# Mutating a minibinder against a HigA antitoxin

The target was a HigA family addiction module antidote protein from Hyphomicrobiales bacteria. Its binding site spanned several helices and adjoining loops, mixing aromatic and aliphatic side chains with acidic and basic ones.

Target sequence: MNAETDISPAREADLNEISAQDVEDILADYRSADDVTPMHPGELYRIWVMERRNLKVVDVARIAGISREMLHRILRGDAPITARTALGLAEAANNEPEFWLRAQMIYDLWHERERRRAKSAACA

The starting 66-residue minibinder: MSERLKELLKELIKEMGQIGALILEEVKKIPADTKQVKEIFKNGKENFAKNDEVVEKLYKEIIDEL

Computed backbone of the complex, before any changes:
Amino acid sequence: MNAETDISPAREADLNEISAQDVEDILADYRSADDVTPMHPGELYRIWVMERRNLKVVDVARIAGISREMLHRILRGDAPITARTALGLAEAANNEPEFWLRAQMIYDLWHERERRRAKSAACA
Amino acid sequence: MSERLKELLKELIKEMGQIGALILEEVKKIPADTKQVKEIFKNGKENFAKNDEVVEKLYKEIIDEL
Repeated sequence: MNAETDISPAREADLNEISAQDVEDILADYRSADDVTPMHPGELYRIWVMERRNLKVVDVARIAGISREMLHRILRGDAPITARTALGLAEAANNEPEFWLRAQMIYDLWHERERRRAKSAACA
Repeated sequence: MSERLKELLKELIKEMGQIGALILEEVKKIPADTKQVKEIFKNGKENFAKNDEVVEKLYKEIIDEL
């Protein structure tokens, strides 16, 4: 008898309705779409946090402990979200700073890969 | 994972785009812990579905399926 194929009552407390492989399959389909250019995490924050909740820049900057000038730069994609600003922005958004740092990581990696691909194509 | 839950997650990405994908990346990293996964979707509904009845309904259906 193989435990990974056993559907006994003792195993139900460990079952996750969501399978990591199934989630990865869904994400792979998303990534394979024609245009998967990641949005700057500051622009994601502007659209999905500030505009959706009608938050004002002055209030978010106060809660996040950053200047309005720095917040404006982040929101228009001119400054990265760092560990420090992620803590403040996540407090204002009521979520985890790792969420915004992951968005920044994905953005940075995509653009570095694109830079390298463009450099190789120019040399060919 | 049930077929209904798969369809709901695909619709979440369709409606939310990159934010939905980021939420699923977070869910993928959690070892088999339904309570923690359900909390991710509850927080996502509160944080991202405001003023969007379609997305709010999707979150409710996902949470109910879990």

Each round made mutations in the top design so far, the running best. All structures and outcomes came from computational predictions, and none was measured.

## Round 1: L22Y, E25W and K28M

Under L22Y, E25W and K28M, predicted affinity fell sharply. In the binder's second helix, Glu25 and Lys28 had formed salt bridges with target Arg31 and Glu24, respectively, which their uncharged replacements could not keep. Binder Tyr22 still lay against target Phe99, as leucine had. The lost charge pairs may have mattered, but no mutation could be blamed alone.

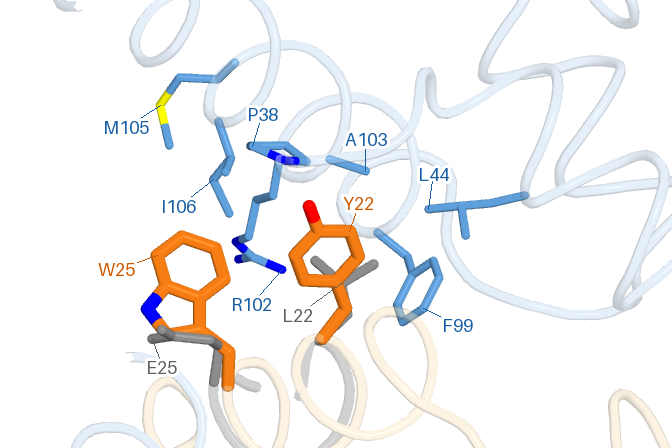
L22Y and E25W near target Phe99, Arg102 and Met105, with old side chains in gray, new ones in orange and target residues in blue. Throughout, dashed lines are the polar contacts of just the one model drawn; the text counts only contacts that most of the models share.

## Round 2: T34L

The T34L variant was predicted to bind the target worse. Thr34, in the binder's third helix, had only grazed target Asn16 and Glu17, and leucine likewise skimmed Asp14 and Leu15. The cost may have been indirect, since binder Lys6 lost its salt bridge to target Asp22.

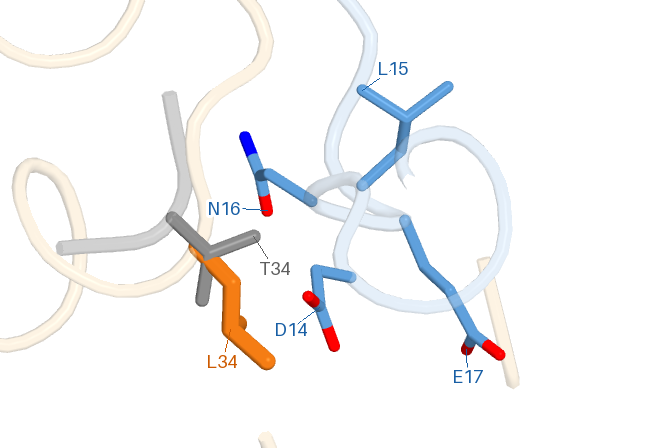
T34L beside target Asp14, Leu15, Asn16 and Glu17.

## Round 3: M1V

In silico, the M1V variant's affinity declined relative to the running best. At the binder's N-terminus, valine kept methionine's contacts with target Ile18 and Asp22 and added Glu17. Binder Val37, however, came away from target Ile18, a possible reason for the decline.

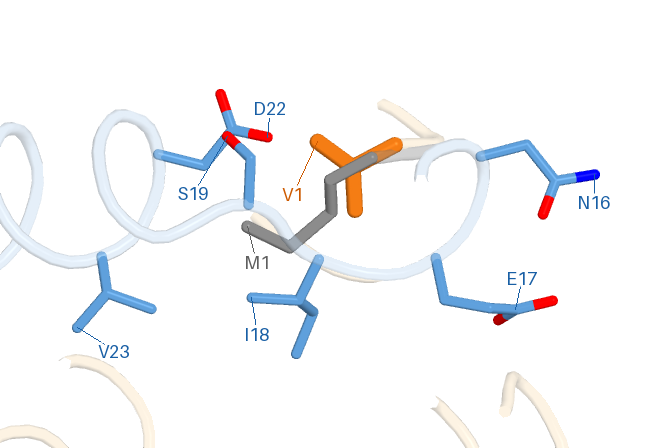
M1V with target Glu17, Ile18 and Asp22.

## Round 4: K28A

When K28A was introduced, modelled binding weakened greatly. Alanine still touched target Ala20 and Val23, but the salt bridge to Glu24 was gone. The binder also shifted, and its Met16 left target Trp48. Lysine's pairing with target Glu24 apparently outweighed any repulsion from the target's nearby Arg31.

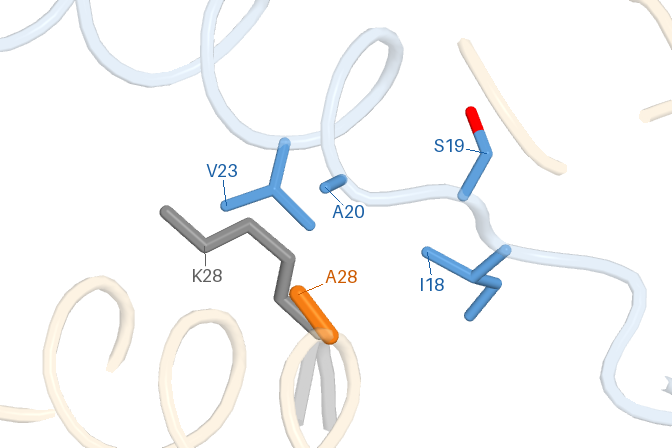
K28A near target Ala20 and Val23, with the old binder overlaid on the new pose.

## Round 5: K50V

K50V seemed neutral for predicted binding and was not kept. Lys50, in a binder loop, had only brushed target Arg52 and Arg53, and valine stayed at the fringe of Arg52. There was probably little to lose here.

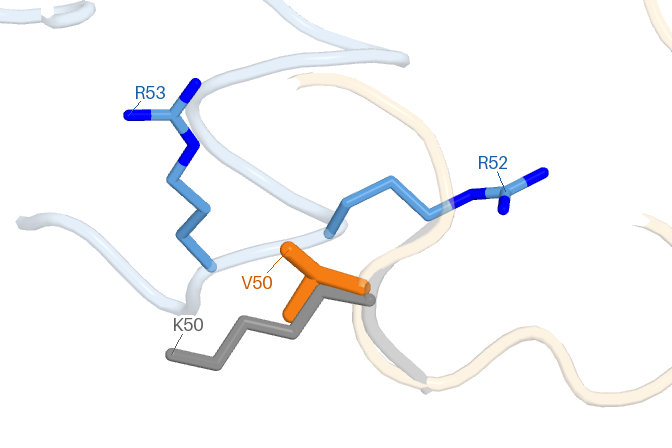
K50V beside target Arg52 and Arg53.

## Round 6: I13T, I19R and L22F

Predicted binding by the I13T, I19R and L22F variant trailed far behind that of the running best. Binder Ile13 had rested on target Tyr30, while binder Ile19 and Leu22 covered a hydrophobic patch including target Leu44, Trp48 and Phe99. The variant could not be placed reliably, so its contacts were unknown. Burying arginine's charge in that patch was one plausible problem.

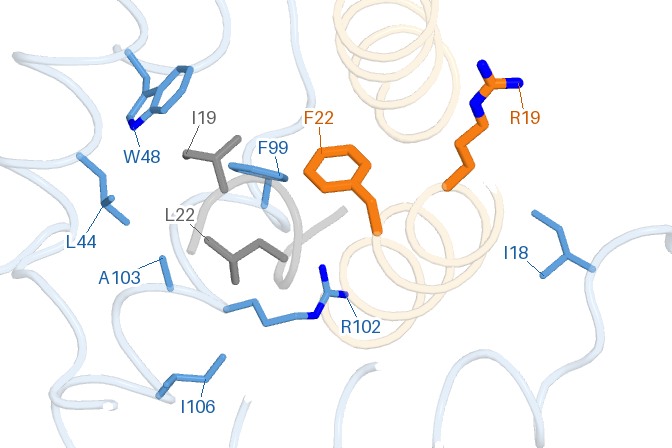
I19R and L22F overlaid on the earlier pose, near target Leu44, Trp48 and Phe99.

## Round 7: P31S

Under P31S, predicted affinity went up, and the variant became the running best. Pro31, in the loop after the binder's second helix, had made no lasting contact, whereas serine settled against target Ile18 and Ala20. Binder Glu25 also reached target Arg102. Proline restricts the backbone, so replacing it may have let the loop fit more closely.

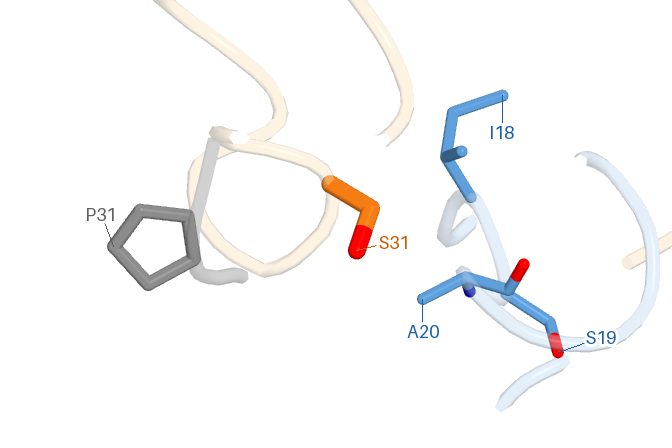
P31S with target Ile18, Ser19 and Ala20, the old binder overlaid on the new pose.

## Round 8: K29E, D52S and V55L

The K29E, D52S and V55L variant was predicted to bind better, and all three mutations were carried forward with P31S. Binder Lys29 had sat near target Arg102, positive against positive, and glutamate turned that encounter into a salt bridge. In the binder's fourth helix, Leu55 reached target Trp48, which the shorter valine had not. Binder Ser52, meanwhile, gave up aspartate's salt bridge to target Arg52. The charge reversal and added packing were plausible contributors, though neither was tested alone.

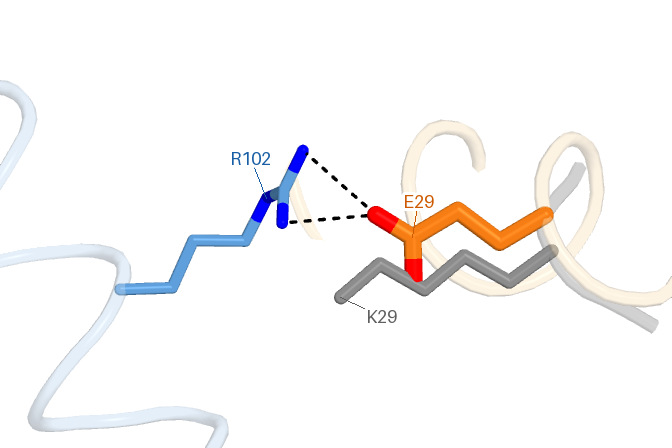
K29E beside target Arg102.

## Round 9: N47S

In silico, the N47S variant's affinity dropped far below the running best's. Asn47, in the binder's third helix, had hydrogen-bonded to the backbone of target Asn94. Serine instead engaged target Trp48 and Arg52, while binder Leu22 lost target Arg102 and binder Ile23 lost target Phe99. Losing the backbone anchor may have loosened packing elsewhere.

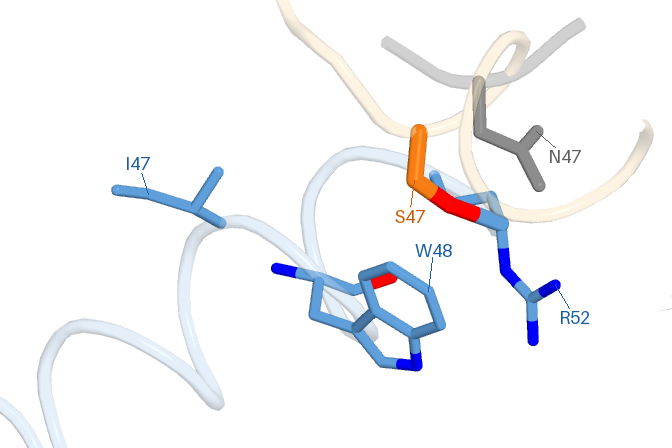
N47S near target Trp48 and Arg52, with the old binder overlaid on the new pose.

## Round 10: L22A, F48L and L55R

With L22A, F48L and L55R introduced, computed binding weakened severely, and no dependable arrangement emerged. Binder Leu22, Phe48 and Leu55 had together covered the target's aromatic Trp48, Phe99 and Trp100. Shrinking two side chains and charging the third probably spoiled that hydrophobic fit.

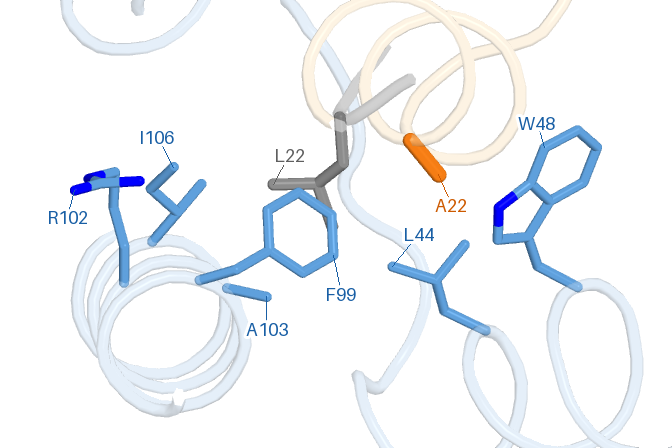
L22A with target Phe99, Arg102 and Ala103.

## Round 11: L5F

L5F appeared to hurt predicted binding badly. Leu5, in the binder's first helix, had only skirted target Glu17 and Ile18, and phenylalanine pressed directly against Ile18. But binder Ser31 lost its hold on that residue, and binder Glu29 lost its salt bridge to target Arg102. The bulky ring may have gained its contact by displacing more useful ones.

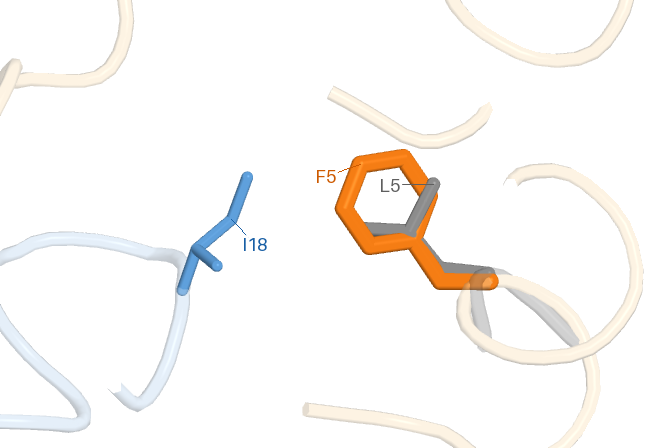
L5F beside target Ile18, with the old binder overlaid on the new pose.

## Round 12: E25Q, K28E and K50G

Modelled binding by the E25Q, K28E and K50G variant fell short of the running best's. Neutral Gln25 cost the binder its salt bridges to target Arg31 and Arg102, and binder Glu28 could not pair with the likewise acidic target Glu24. Glycine also dropped the contact that binder Lys50 had by then formed with target Arg53. Poorer charge matching was a likely explanation.

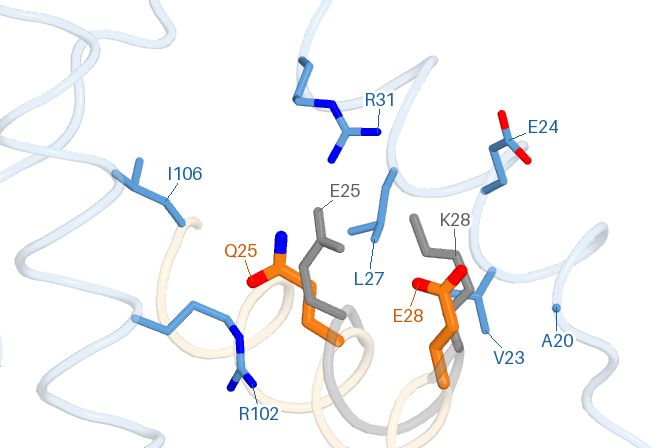
K28E and E25Q near target Glu24, Arg31 and Arg102.

## Round 13: K10E, I13L and I19E

Under K10E, I13L and I19E, expected affinity plunged, and the binder's position became uncertain. Its Lys10 and Ile13 had leaned on target Ile26 and Tyr30, respectively. As in round 6, a charge replaced binder Ile19, suggesting that the hydrophobic patch disfavored either sign, although other mutations came along both times.

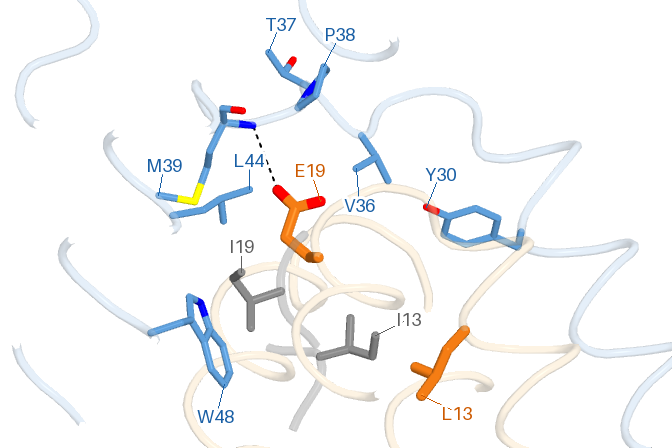
I19E and I13L with target Tyr30, Leu44 and Trp48.

## Round 14: Q18E, L22F and A49S

The Q18E, L22F and A49S variant was predicted to bind far worse. Binder Glu18 gained a salt bridge to target Arg31 but lost glutamine's hydrogen bond to the target's Met39 backbone. Binder Phe22 kept target Phe99 while trading Arg102 and Ala103 for Leu44 and Trp100. Binder position 49 had little contact before or after. The binder shifted, pulling its Ile19 off target Leu44 and its Met16 off target Trp48, and the new contacts apparently did not compensate.

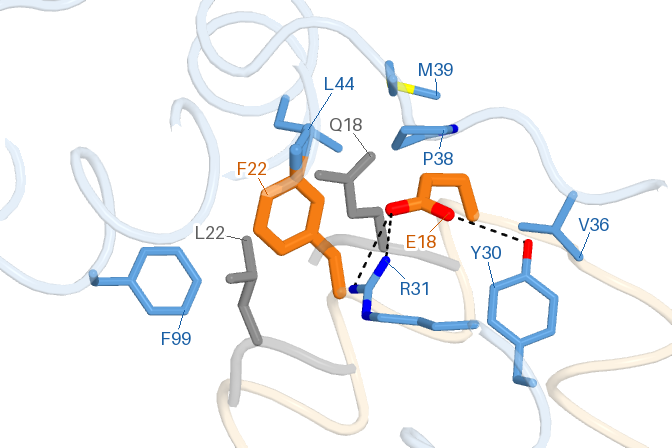
Q18E and L22F near target Arg31, Met39, Leu44 and Phe99.

## Round 15: Q18Y

In silico, the Q18Y variant's affinity fell below that of the running best. Tyrosine preserved the contacts with target Tyr30, Pro38 and Leu44 but not the hydrogen bond to Met39. Binder Leu22 and Glu25 also lost packing against target Arg102. Both replacements for binder Gln18 had lacked that hydrogen bond, suggesting that its amide suited the target's backbone.

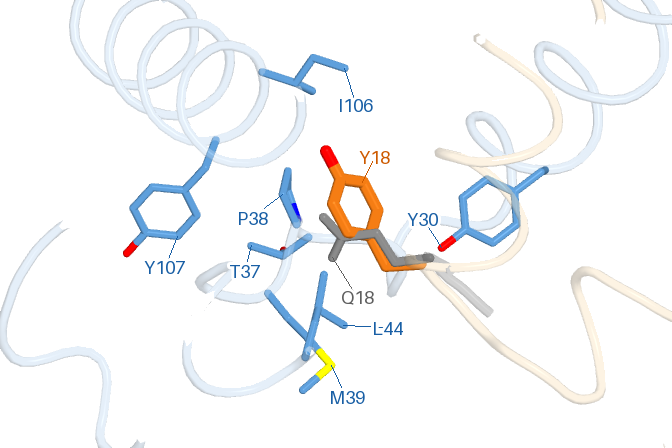
Q18Y with target Tyr30, Pro38, Met39 and Leu44.

## Round 16: L5D, L9R and E15V

When L5D, L9R and E15V entered the binder's first helix, predicted binding weakened drastically, leaving no trustworthy complex to inspect. Binder Leu9 had rested against target Ile26, while binder Leu5 and Glu15 were peripheral. Swapping leucines for charged residues may have disturbed the interface or the binder's own fold.

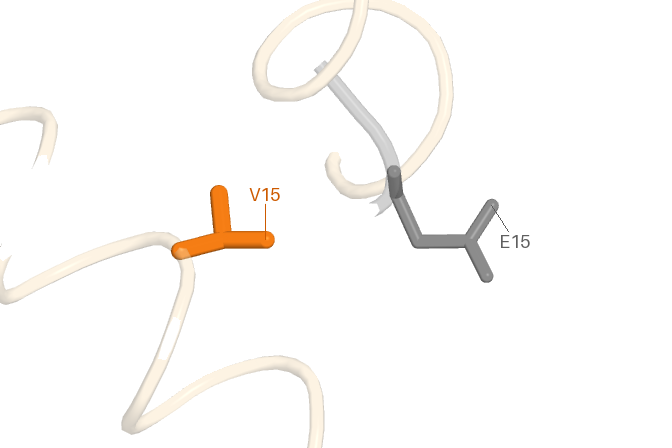
E15V overlaid on the earlier pose, with no target residue near enough to draw.

## Round 17: I30V, N47S and S52D

Together, I30V, N47S and S52D looked neutral for predicted binding and were not adopted. Binder position 30 stayed out of steady contact, and binder Asp52 restored the salt bridge to target Arg52. Unlike in round 9, binder Ser47 hydrogen-bonded to the backbone of target Ala93 and Asn94. Keeping that anchor may explain why serine was tolerated in this company.

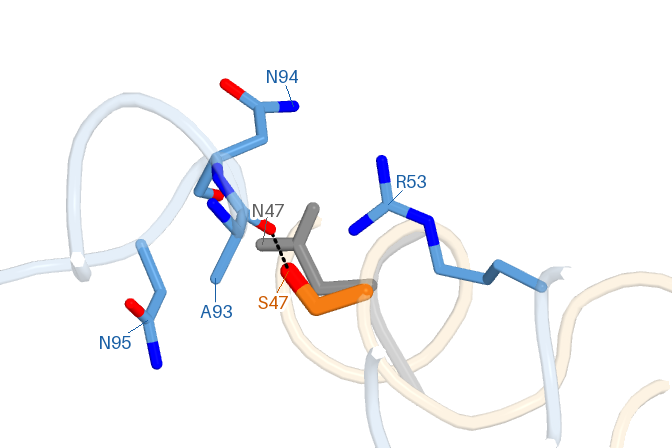
N47S near target Arg53, Ala93 and Asn94.

## Round 18: I19M, S31P and N47L

Computed binding by the I19M, S31P and N47L variant lagged far behind that of the running best. Its placement was too uncertain to read contacts from. Proline undid the mutation from round 7, leucine's side chain could not hydrogen-bond to target Asn94, and methionine changed the shape facing the hydrophobic patch. Any of these could have contributed.

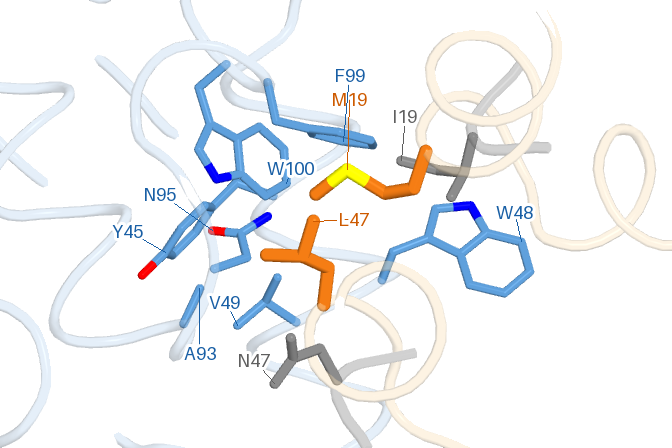
N47L and I19M overlaid on the earlier pose, near target Trp48, Ala93, Phe99 and Trp100.

## The design with K29E, P31S, D52S and V55L

The best design overall came from round 8, combining P31S with K29E, D52S and V55L. It was predicted to bind far better than the starting design, with a confidently modelled interface.

Final sequence: MSERLKELLKELIKEMGQIGALILEEVKEISADTKQVKEIFKNGKENFAKNSEVLEKLYKEIIDEL

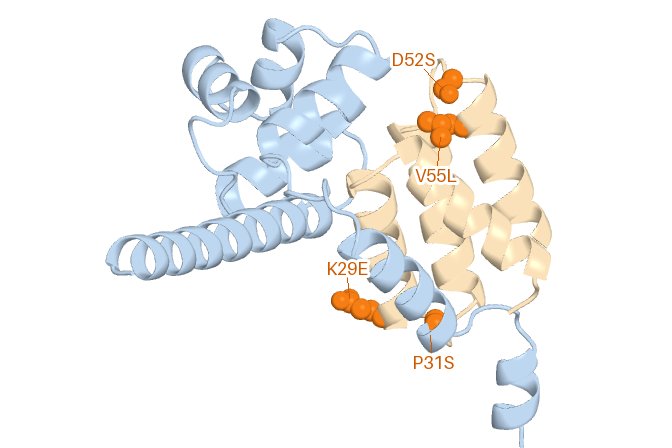
The final complex, with the target in pale blue, the binder in pale orange and the K29E, P31S, D52S and V55L side chains as orange spheres.

## What this target wants from a binder

The predictions favored a hydrophobic center, with binder Ile19, Leu22, Phe48 and Leu55 covering target Leu44, Trp48, Phe99 and Trp100. Alongside it, binder Leu9 and Ile13 met target Ile26 and Tyr30. Variants that added charge to these surfaces or resized binder Leu22 fared far worse, though each carried several mutations.

Around that center, they favored complementary charges: a positive side chain at binder position 28 for target Glu24, and negative ones at binder positions 25 and 29 for the target's Arg31 and Arg102. They also favored hydrogen bonds from binder Gln18 and Asn47 to the target backbone at Met39 and Asn94, respectively. Serine stood in for the binder's Asn47 only alongside other changes.

Near target Ile18, the predictions preferred serine to proline at binder position 31, and favored keeping binder Met1, Leu5 and Thr34. They argued against extra bulk at binder positions 5 and 34, and against gaining a local contact at the expense of established packing and salt bridges.